The target is acylphosphatase from Hyphomicrobiales.

Target sequence: MNEKARLVFKGHLNPDAFIEFAGHRARRLDITLEITSADDAALSVTVEGAADLVDAFEMACSLGPYDCLVLDVVRTAA

Starting antibody Fv, with heavy (HC) and light (LC) chains each numbered sequentially: VH: QVQLVQSGAEVKKPGASVKVSCKAFGYNFTGYFMHWVRQAPGQGLEWVGWIIPVTGKTNYAQKFQGRVTMTRDTSISTAYMELSRLRSDDTAVYYCAREGNYNGAIGIWGQGTMVTVSS VL: DIQMTQSPSSVSASVGDRVTIACRASESISNELNWYQQRPGKAPQLLIYAASKLHSGVPSRFSGSGSGTDFTLTINSLQPEDFATYYCQQEDSSVWTFGGGTKLEIK

The two are predicted to dock like this:
């Protein structure tokens, strides 16, 4: 069952590194990823994919790459 | 409809520069990576680089480091590729291509821009 | 950079034939390999992504297989519109490379 969600990852981000990380995870999880905004405080995205894989994507991006610190994640239905 | 529309053909002399534009229609321009790929006449496809439109970050193939500059103007949903110090072996069709929703594969291509470099 | 080697460089075949095109990566790329079709005078079009998944609208006579370093594109029951050049492309990490292409010609 496909789920579409909006995710906002907040913290202290290197936005270029986080976008590359998120893109790679989305590709491996077969998730459609659209970036809505990005800066050093937050990455906002819209994602669509299998519900369990969207959950896995959110978890992976909450841990983030080495040079990003994610402090909060806000998820809403899209 | 989602499409990429490129600027017209260019004829340049060796040593000059060329700037090719790529205007996006029908989708959120900043949401996806934009790639540039070229193809010399009768030859295969060659990746030139990408740009992240939301931040402006670029990544170029090593062959083009120091000669290529990719930029974008998000207010008009347009990406640009500039190639300097042109040589005859830069004669090619240059494509912009948007990263697709299918595991990063390139799903949307512009029509191509022929750049001819001749004395 | 990862090198992509395609074989054969060209193949002649008849309508109705089965054609297999090979692509080899210089190091493992898992399943991060795509196949493109390019008809003369046109931009490339995506056929297969993630080694084996058909892009929307691609006929089922096209199939892809492989993982790691060795990949195959197969066209079953070749049709007249399939005479084109085919490219594999790797996207492991942020650097992309294409195979040299395989030109499929009518016999």
């Amino acid at each position: 069952m496909n789920e579409k969600a909006r995710l906002v990852f907040k913290g202290h981000l290197n936005p270029d590194a986080f976008i590359e990380f998120a893109g790679h995870r989305a590709r491996r999880l077969d998730i459609t990823l659209e970036i809505t905004s990005a800066d050093d405080a937050a990455l906002s995205v819209t994602v669509e994919g299998a519900a369990d894989l969207v959950d896995a994507f959110e978890m992976a991006c909450s841990l983030g790459p080495y040079d990003c610190l994610v402090l909060d994640v806000v998820r809403t239905a899209a | 409809q989602v499409q990429l529309v490129q600027s017209g053909a260019e004829v340049k002399k060796p040593g000059a520069s060329v700037k090719v534009s790529c205007k996006a229609f029908g989708y959120n321009f900043t949401g996806y990576f934009m790639h540039w790929v070229r193809q010399a006449p009768g030859q295969g496809l060659e990746w030139v680089g990408w740009i992240i439109p939301v931040t402006g970050k670029t990544n170029y193939a090593q062959k083009f480091q120091g000669r290529v500059t990719m930029t974008r103007d998000t207010s008009i949903s347009t990406a640009y590729m500039e190639l300097s110090r042109l040589r005859s072996d830069d004669t090619a069709v240059y494509y912009c291509a948007r990263e697709g929703n299918y595991n990063g594969a390139i799903g949307i291509w512009g029509q191509g821009t022929m750049v001819t470099v001749s004395s | 950079d990862i090198q992509m080697t395609q074989s054969p460089s060209s193949v002649s075949a008849s309508v109705g034939d089965r054609v297999t095109i090979a692509c080899r990566a210089s190091e493992s790329i898992s399943n991060e390999l795509n196949w493109y079709q390019q008809r003369p005078g046109k931009a490339p079009q995506l056929l297969i992504y993630a080694a084996s998944k058909l892009h929307s609208g691609v006929p089922s006579r096209f199939s892809g297989s492989g993982s790691g370093t060795d990949f195959t594109l197969t066209i079953n029951s070749l049709q007249p519109e399939d005479f084109a050049t085919y490219y594999c492309q790797q996207e492991d990490s942020s650097v992309w490379t294409f195979g040299g292409g395989t030109k499929l010609e009518i016999k």

Every structure and every effect on binding described here comes from computation, not from experiment.

## Variant 1: HC G31W

The thing to know about HC G31W is that it greatly weakens the predicted interaction with the target. HC Gly31, in CDR-H1, forms a backbone-to-backbone hydrogen bond with target Ile35. With tryptophan there, the complex cannot be modelled reliably. Such a close approach of two main chains probably leaves little room for an indole ring.

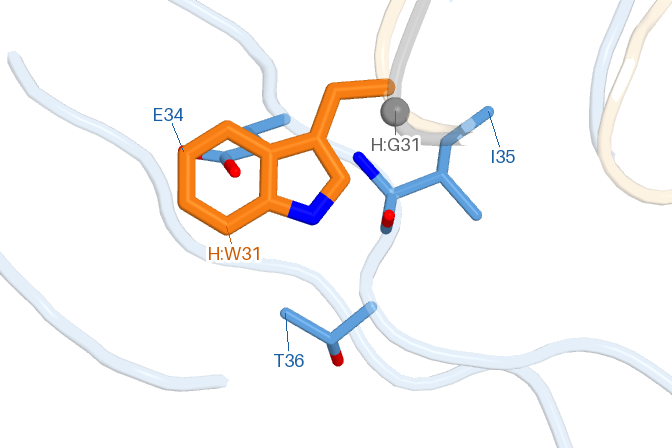
Overlay of HC G31W, with the old residue gray, the new one orange, and target Glu34, Ile35 and Thr36 blue. Here and below, any dashes link polar atoms that lie close in one sampled model; only those that persist from model to model count as bonds in the text.

## Variant 2: HC N28D + LC S94G

Under HC N28D + LC S94G, predicted binding is far worse, and the starting design remains the running best. HC Asn28 in CDR-H1 hydrogen-bonds to target Glu34, while LC Ser94 in CDR-L3 only grazes target Glu20. The variant has no dependable binding geometry. Aspartate would replace a hydrogen-bond donor with a negative charge beside Glu34, a plausible penalty, although the glycine may also contribute.

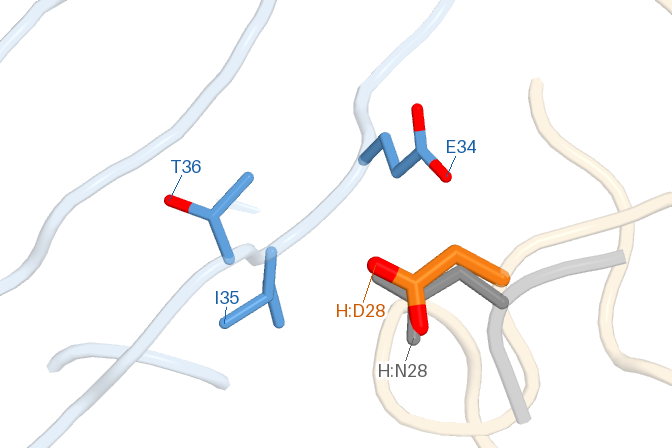
HC N28D with target Glu34, Ile35 and Thr36.

## Variant 3: HC Y102F + LC W96R

When introduced into this binder, HC Y102F + LC W96R greatly improves predicted binding, and the variant becomes the running best. HC position 102, in CDR-H3, has no lasting target contact as either tyrosine or phenylalanine. LC Trp96, in CDR-L3, has none either, and its replacement puts a positive charge near target Arg27, normally a liability.

The gains appear elsewhere. LC Glu32 forms a salt bridge with target Arg27, LC Glu91 makes a backbone hydrogen bond to the same residue, and HC Asn28 bonds to the backbone of target Ile35. This suggests that the interface settles differently, but neither substitution can be credited alone.

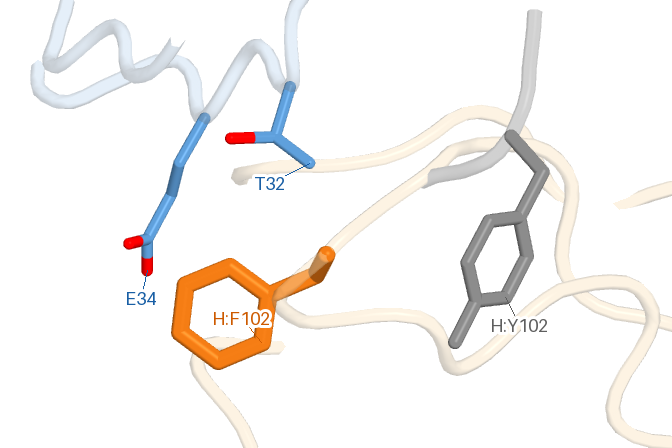
Overlay of HC Y102F with target Thr32 and Glu34.

## Variant 4: LC K53Y + LC S94H

LC K53Y + LC S94H sharply weakens the modelled interaction. LC Lys53, in CDR-L2, forms a salt bridge with target Asp30, whereas tyrosine finds no steady partner. LC Ser94 hydrogen-bonds to target Glu20 in the running best, and histidine keeps such a bond. The missing charge pair is therefore the likelier cause, though the backbone hydrogen bond between LC Glu91 and target Arg27 also disappears.

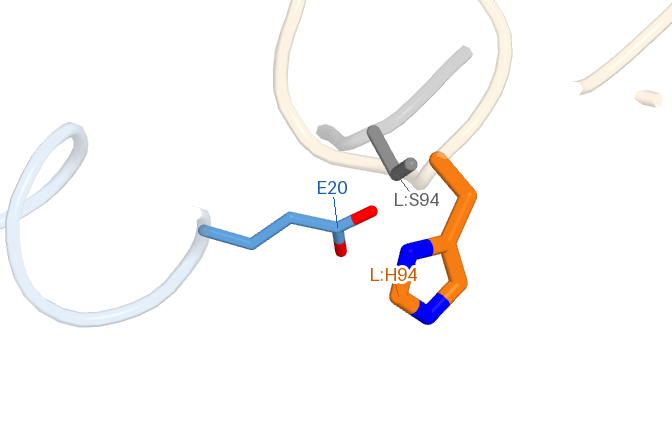
LC S94H with target Glu20.

## Variant 5: HC N28G

Under HC N28G, computed binding is much worse. The asparagine hydrogen-bonds to both target Glu34 and the backbone of target Ile35, while glycine merely brushes Glu34. A new hydrogen bond from LC Tyr49 to target Asp30 does not compensate. The amide appears to help fasten CDR-H1 to this target strand, and glycine may also loosen the loop.

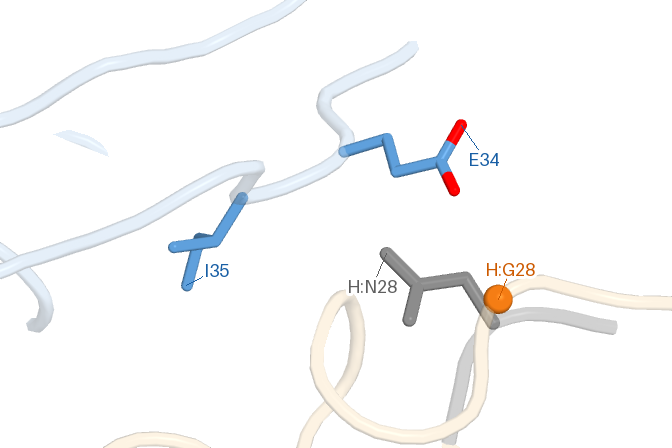
HC N28G with target Glu34 and Ile35.

## Variant 6: HC F33L + HC N101D

Introduced into the running best, HC F33L + HC N101D severely impairs predicted binding. HC Phe33 in CDR-H1 rests against target Ile19, and HC Asn101 in CDR-H3 against target Thr32. The variant's placement is too uncertain to assign new contacts. Leucine may cover Ile19 less well than a ring does, and aspartate may be repelled by target Asp30, but the effects cannot be separated.

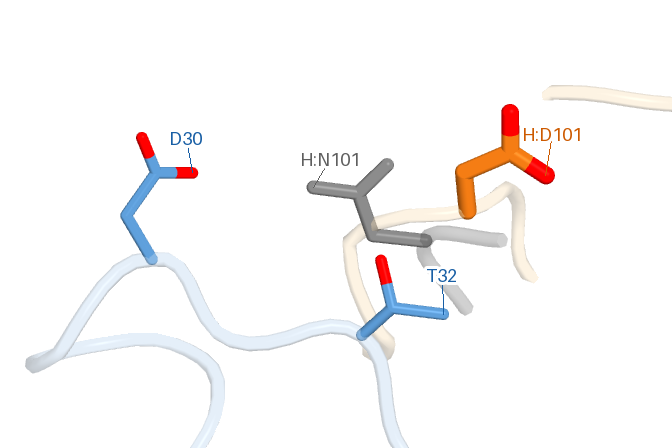
HC N101D with target Asp30 and Thr32.

## Variant 7: HC F102Q + LC E32W

The thing to know about HC F102Q + LC E32W is that it is expected to weaken the interaction greatly. HC Phe102 has no persistent contact at this stage. LC Glu32 in CDR-L1, however, lies against target His24, hydrogen-bonds to it, and forms salt bridges with target Arg27 and Arg28. No trustworthy complex emerges for the variant. Replacing that carboxylate with a bulky neutral ring could well explain the loss, although the glutamine is not tested separately.

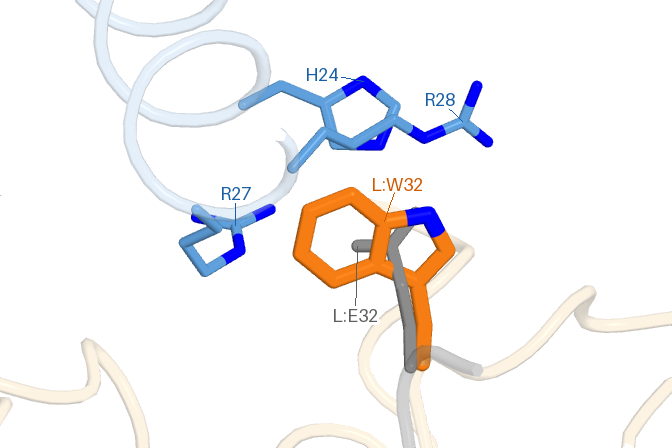
Overlay of LC E32W with target His24, Arg27 and Arg28.

## Variant 8: HC A105G

Under HC A105G, predicted binding is better, and the substitution joins the running best. Neither alanine nor glycine at this CDR-H3 position steadily touches the target, yet nearby residues gain contacts. HC Asn101 makes a backbone-to-backbone hydrogen bond with target Leu33, and HC Phe102 settles against target Gly23 and Leu33. Removing the methyl group probably lets the loop adopt a better-fitting shape.

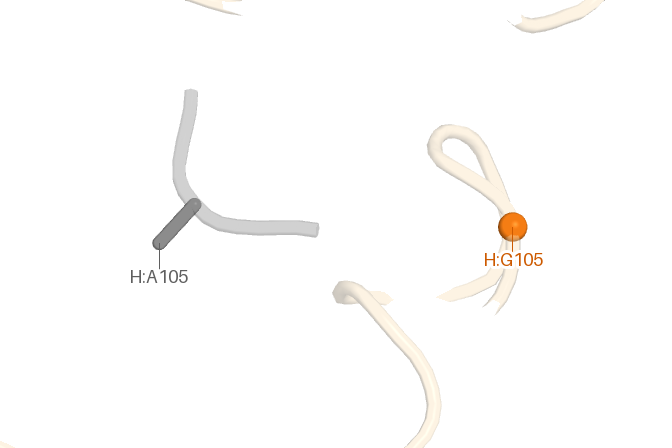
Overlay of HC A105G, with no target residue close enough to be drawn.

## Variant 9: HC V54T

When introduced into this binder, HC V54T strongly impairs computed binding. HC Val54, in CDR-H2, sits against target Ala38, and the threonine variant cannot be placed with confidence. The two side chains are nearly the same shape, so the likely problem is polarity: a hydroxyl replaces a methyl at a nonpolar contact, where it may shed water without gaining a partner.

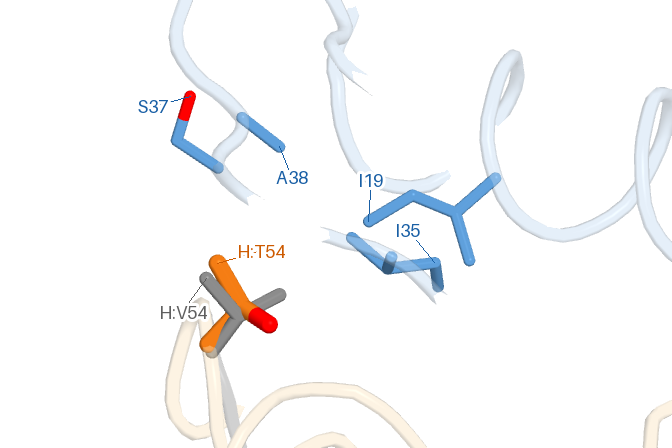
HC V54T with target Ile19, Ile35, Ser37 and Ala38.

## Variant 10: HC Y32G + HC F102Y

HC Y32G + HC F102Y weakens the predicted interaction by a wide margin. HC Tyr32 in CDR-H1 lies against target Glu34, and HC Phe102 now nestles among target Gly23, Leu33 and Ile35. The variant yields no reliable arrangement. Glycine removes one packing surface, and tyrosine returns a hydroxyl to a ring that now has nonpolar neighbours. Either could be responsible.

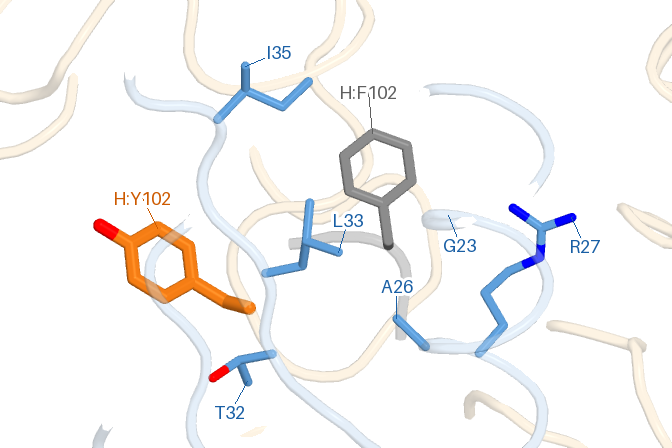
Overlay of HC F102Y with target Gly23, Ala26, Arg27, Thr32, Leu33 and Ile35.

## Variant 11: HC N101W + LC R96Y

Under HC N101W + LC R96Y, modelled binding is far worse. HC Asn101 touches target Thr32 and pairs its backbone with that of target Leu33, while LC Arg96 remains near target Arg27. The new contacts are unknown because the variant has no well-defined position on the target. Any relief of repulsion between the arginines is apparently outweighed.

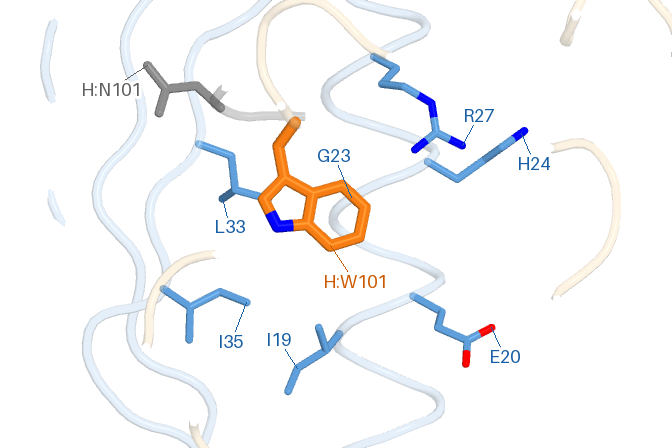
HC N101W with target Ile19, Glu20, Gly23, His24, Arg27, Leu33 and Ile35.

## Variant 12: HC N101W

Introduced alone, HC N101W greatly impairs predicted binding. Tryptophan gives up the asparagine's contact with target Thr32 and its backbone bond to target Leu33. It lies instead against target Gly23 and Leu33, which HC Phe102 leaves for Thr32. HC Asn28 also loses its bond to the backbone of target Ile35. The indole seems to compete for a surface that the neighbouring ring already covers, at the cost of hydrogen bonds to the strand.

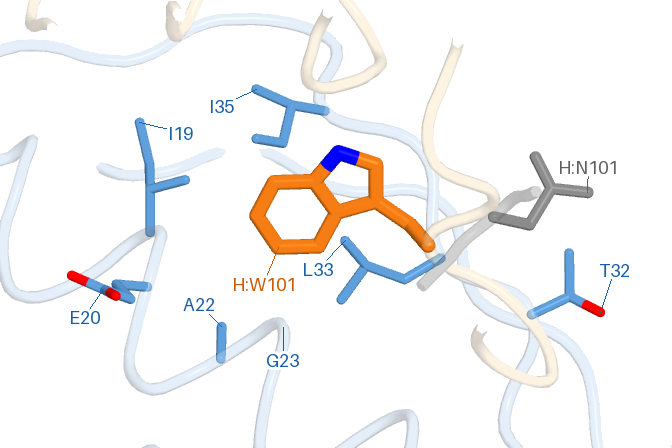
HC N101W with target residues including Gly23, Thr32, Leu33 and Ile35.

## Variant 13: LC N31W + LC R96T

The thing to know about LC N31W + LC R96T is that it leaves the computed interaction much weaker. LC position 31, in CDR-L1, only skims target Arg28 with either side chain. Threonine at LC position 96 removes the like charge near target Arg27 but makes no stable contact.

Meanwhile, LC Glu32 loses its packing against target Arg28, LC Glu91 its packing against target Arg27, and LC Ser94 its hydrogen bond to target Glu20. LC Arg96 may support these loops despite its charge, or the new tryptophan may disturb them.

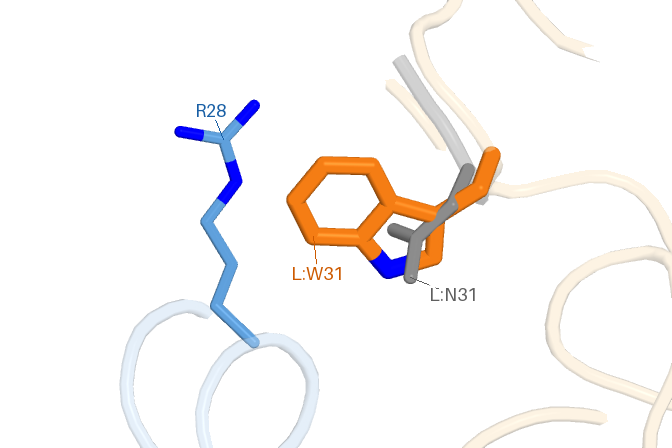
LC N31W with target Arg28.

## Variant 14: HC N28T + HC F102Y

Under HC N28T + HC F102Y, binding is expected to be far worse. HC Asn28 bonds to the backbone of target Ile35, and HC Phe102 contacts target Gly23, Leu33 and Ile35. The variant's model is too doubtful to show what replaces these contacts. Threonine may be too short to reach the strand, and the tyrosine hydroxyl may again suit the nonpolar patch poorly, but neither is tested alone.

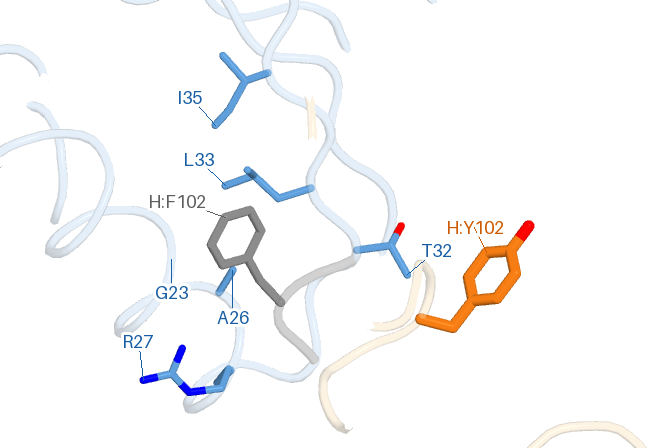
Overlay of HC F102Y with target residues including Gly23, Leu33 and Ile35.

## Variant 15: HC G100T + LC S30E

When introduced into this binder, HC G100T + LC S30E improves predicted binding, and both substitutions enter the running best. LC Ser30 in CDR-L1 scarcely reaches target Arg28, whereas the longer, negatively charged glutamate forms a salt bridge with it. HC position 100, in CDR-H3, has no steady target contact before or after. The salt bridge between HC Glu99 and target Arg27 is lost. The new charge pair is the most visible explanation for the net gain, though threonine could act through loop shape.

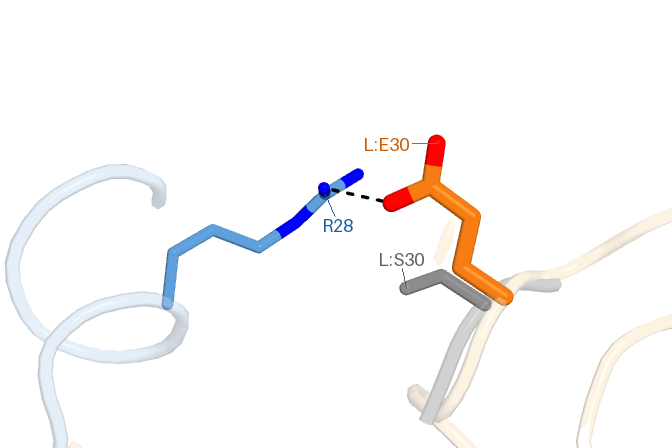
LC S30E with target Arg28.

## Variant 16: HC N28E + HC T55Q

HC N28E + HC T55Q greatly weakens the predicted interaction. HC Asn28 now makes only glancing contact with target Glu34, while HC Thr55 in CDR-H2 lies against target Asp16 and hydrogen-bonds to it. The variant gives no convincing bound structure. Glutamate may be repelled by Glu34, and glutamine may be too long to reproduce the threonine's close fit.

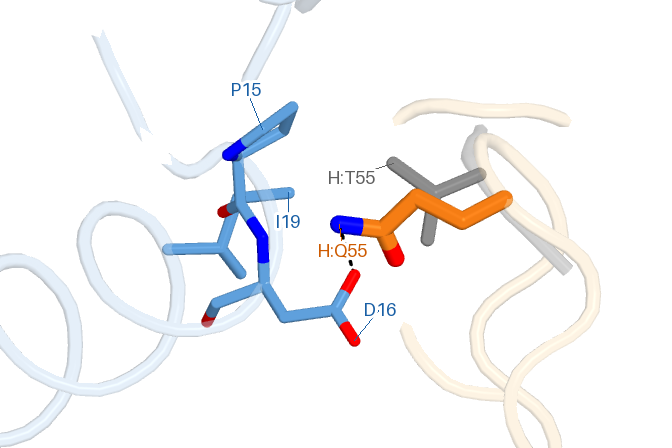
HC T55Q with target Pro15, Asp16 and Ile19.

## The resulting design and what the target favors

The overall best is variant 15, which carries HC G100T + HC Y102F + HC A105G + LC S30E + LC W96R. It is predicted to bind far better than the starting design, and its interface is modelled with confidence.

Final sequence: VH: QVQLVQSGAEVKKPGASVKVSCKAFGYNFTGYFMHWVRQAPGQGLEWVGWIIPVTGKTNYAQKFQGRVTMTRDTSISTAYMELSRLRSDDTAVYYCARETNFNGGIGIWGQGTMVTVSS VL: DIQMTQSPSSVSASVGDRVTIACRASESIENELNWYQQRPGKAPQLLIYAASKLHSGVPSRFSGSGSGTDFTLTINSLQPEDFATYYCQQEDSSVRTFGGGTKLEIK

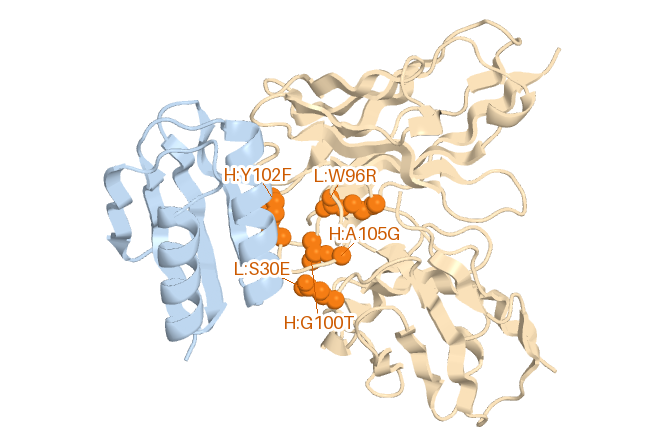
The whole final complex, with the target pale blue, the binder pale orange, and side chains that differ from the start as orange spheres.

On the light chain, the predictions favor complementary charge. Acidic LC Glu30, Glu32 and Asp92 meet target Arg28, LC Glu32 and Glu91 engage target Arg27, and basic LC Lys53 pairs with target Asp30. LC Arg96 is the exception: both variants that remove it fare poorly, although each carries another substitution.

On the heavy chain, they favor a close fit to the target strand from Thr32 to Ile35. This involves compact HC Gly31 and Asn101 for backbone hydrogen bonds, aromatic HC Tyr32 and Phe102 for packing, an amide at HC position 28, and HC Gly105, probably for loop shape. Nonpolar HC Phe33, Ile52 and Val54 cover target Ile19 and Ala38. HC Trp50 rests against target Glu20, and the hydroxyl-bearing HC Thr55 and LC Ser94 bond to target Asp16 and Glu20, respectively.

The predictions disfavor tryptophan at HC positions 31 and 101, glycine at HC position 28, and polar threonine at HC position 54. Paired substitutions also argue, less directly, against placing acids near target Glu34 or Asp30 and against giving up the light chain's salt bridges.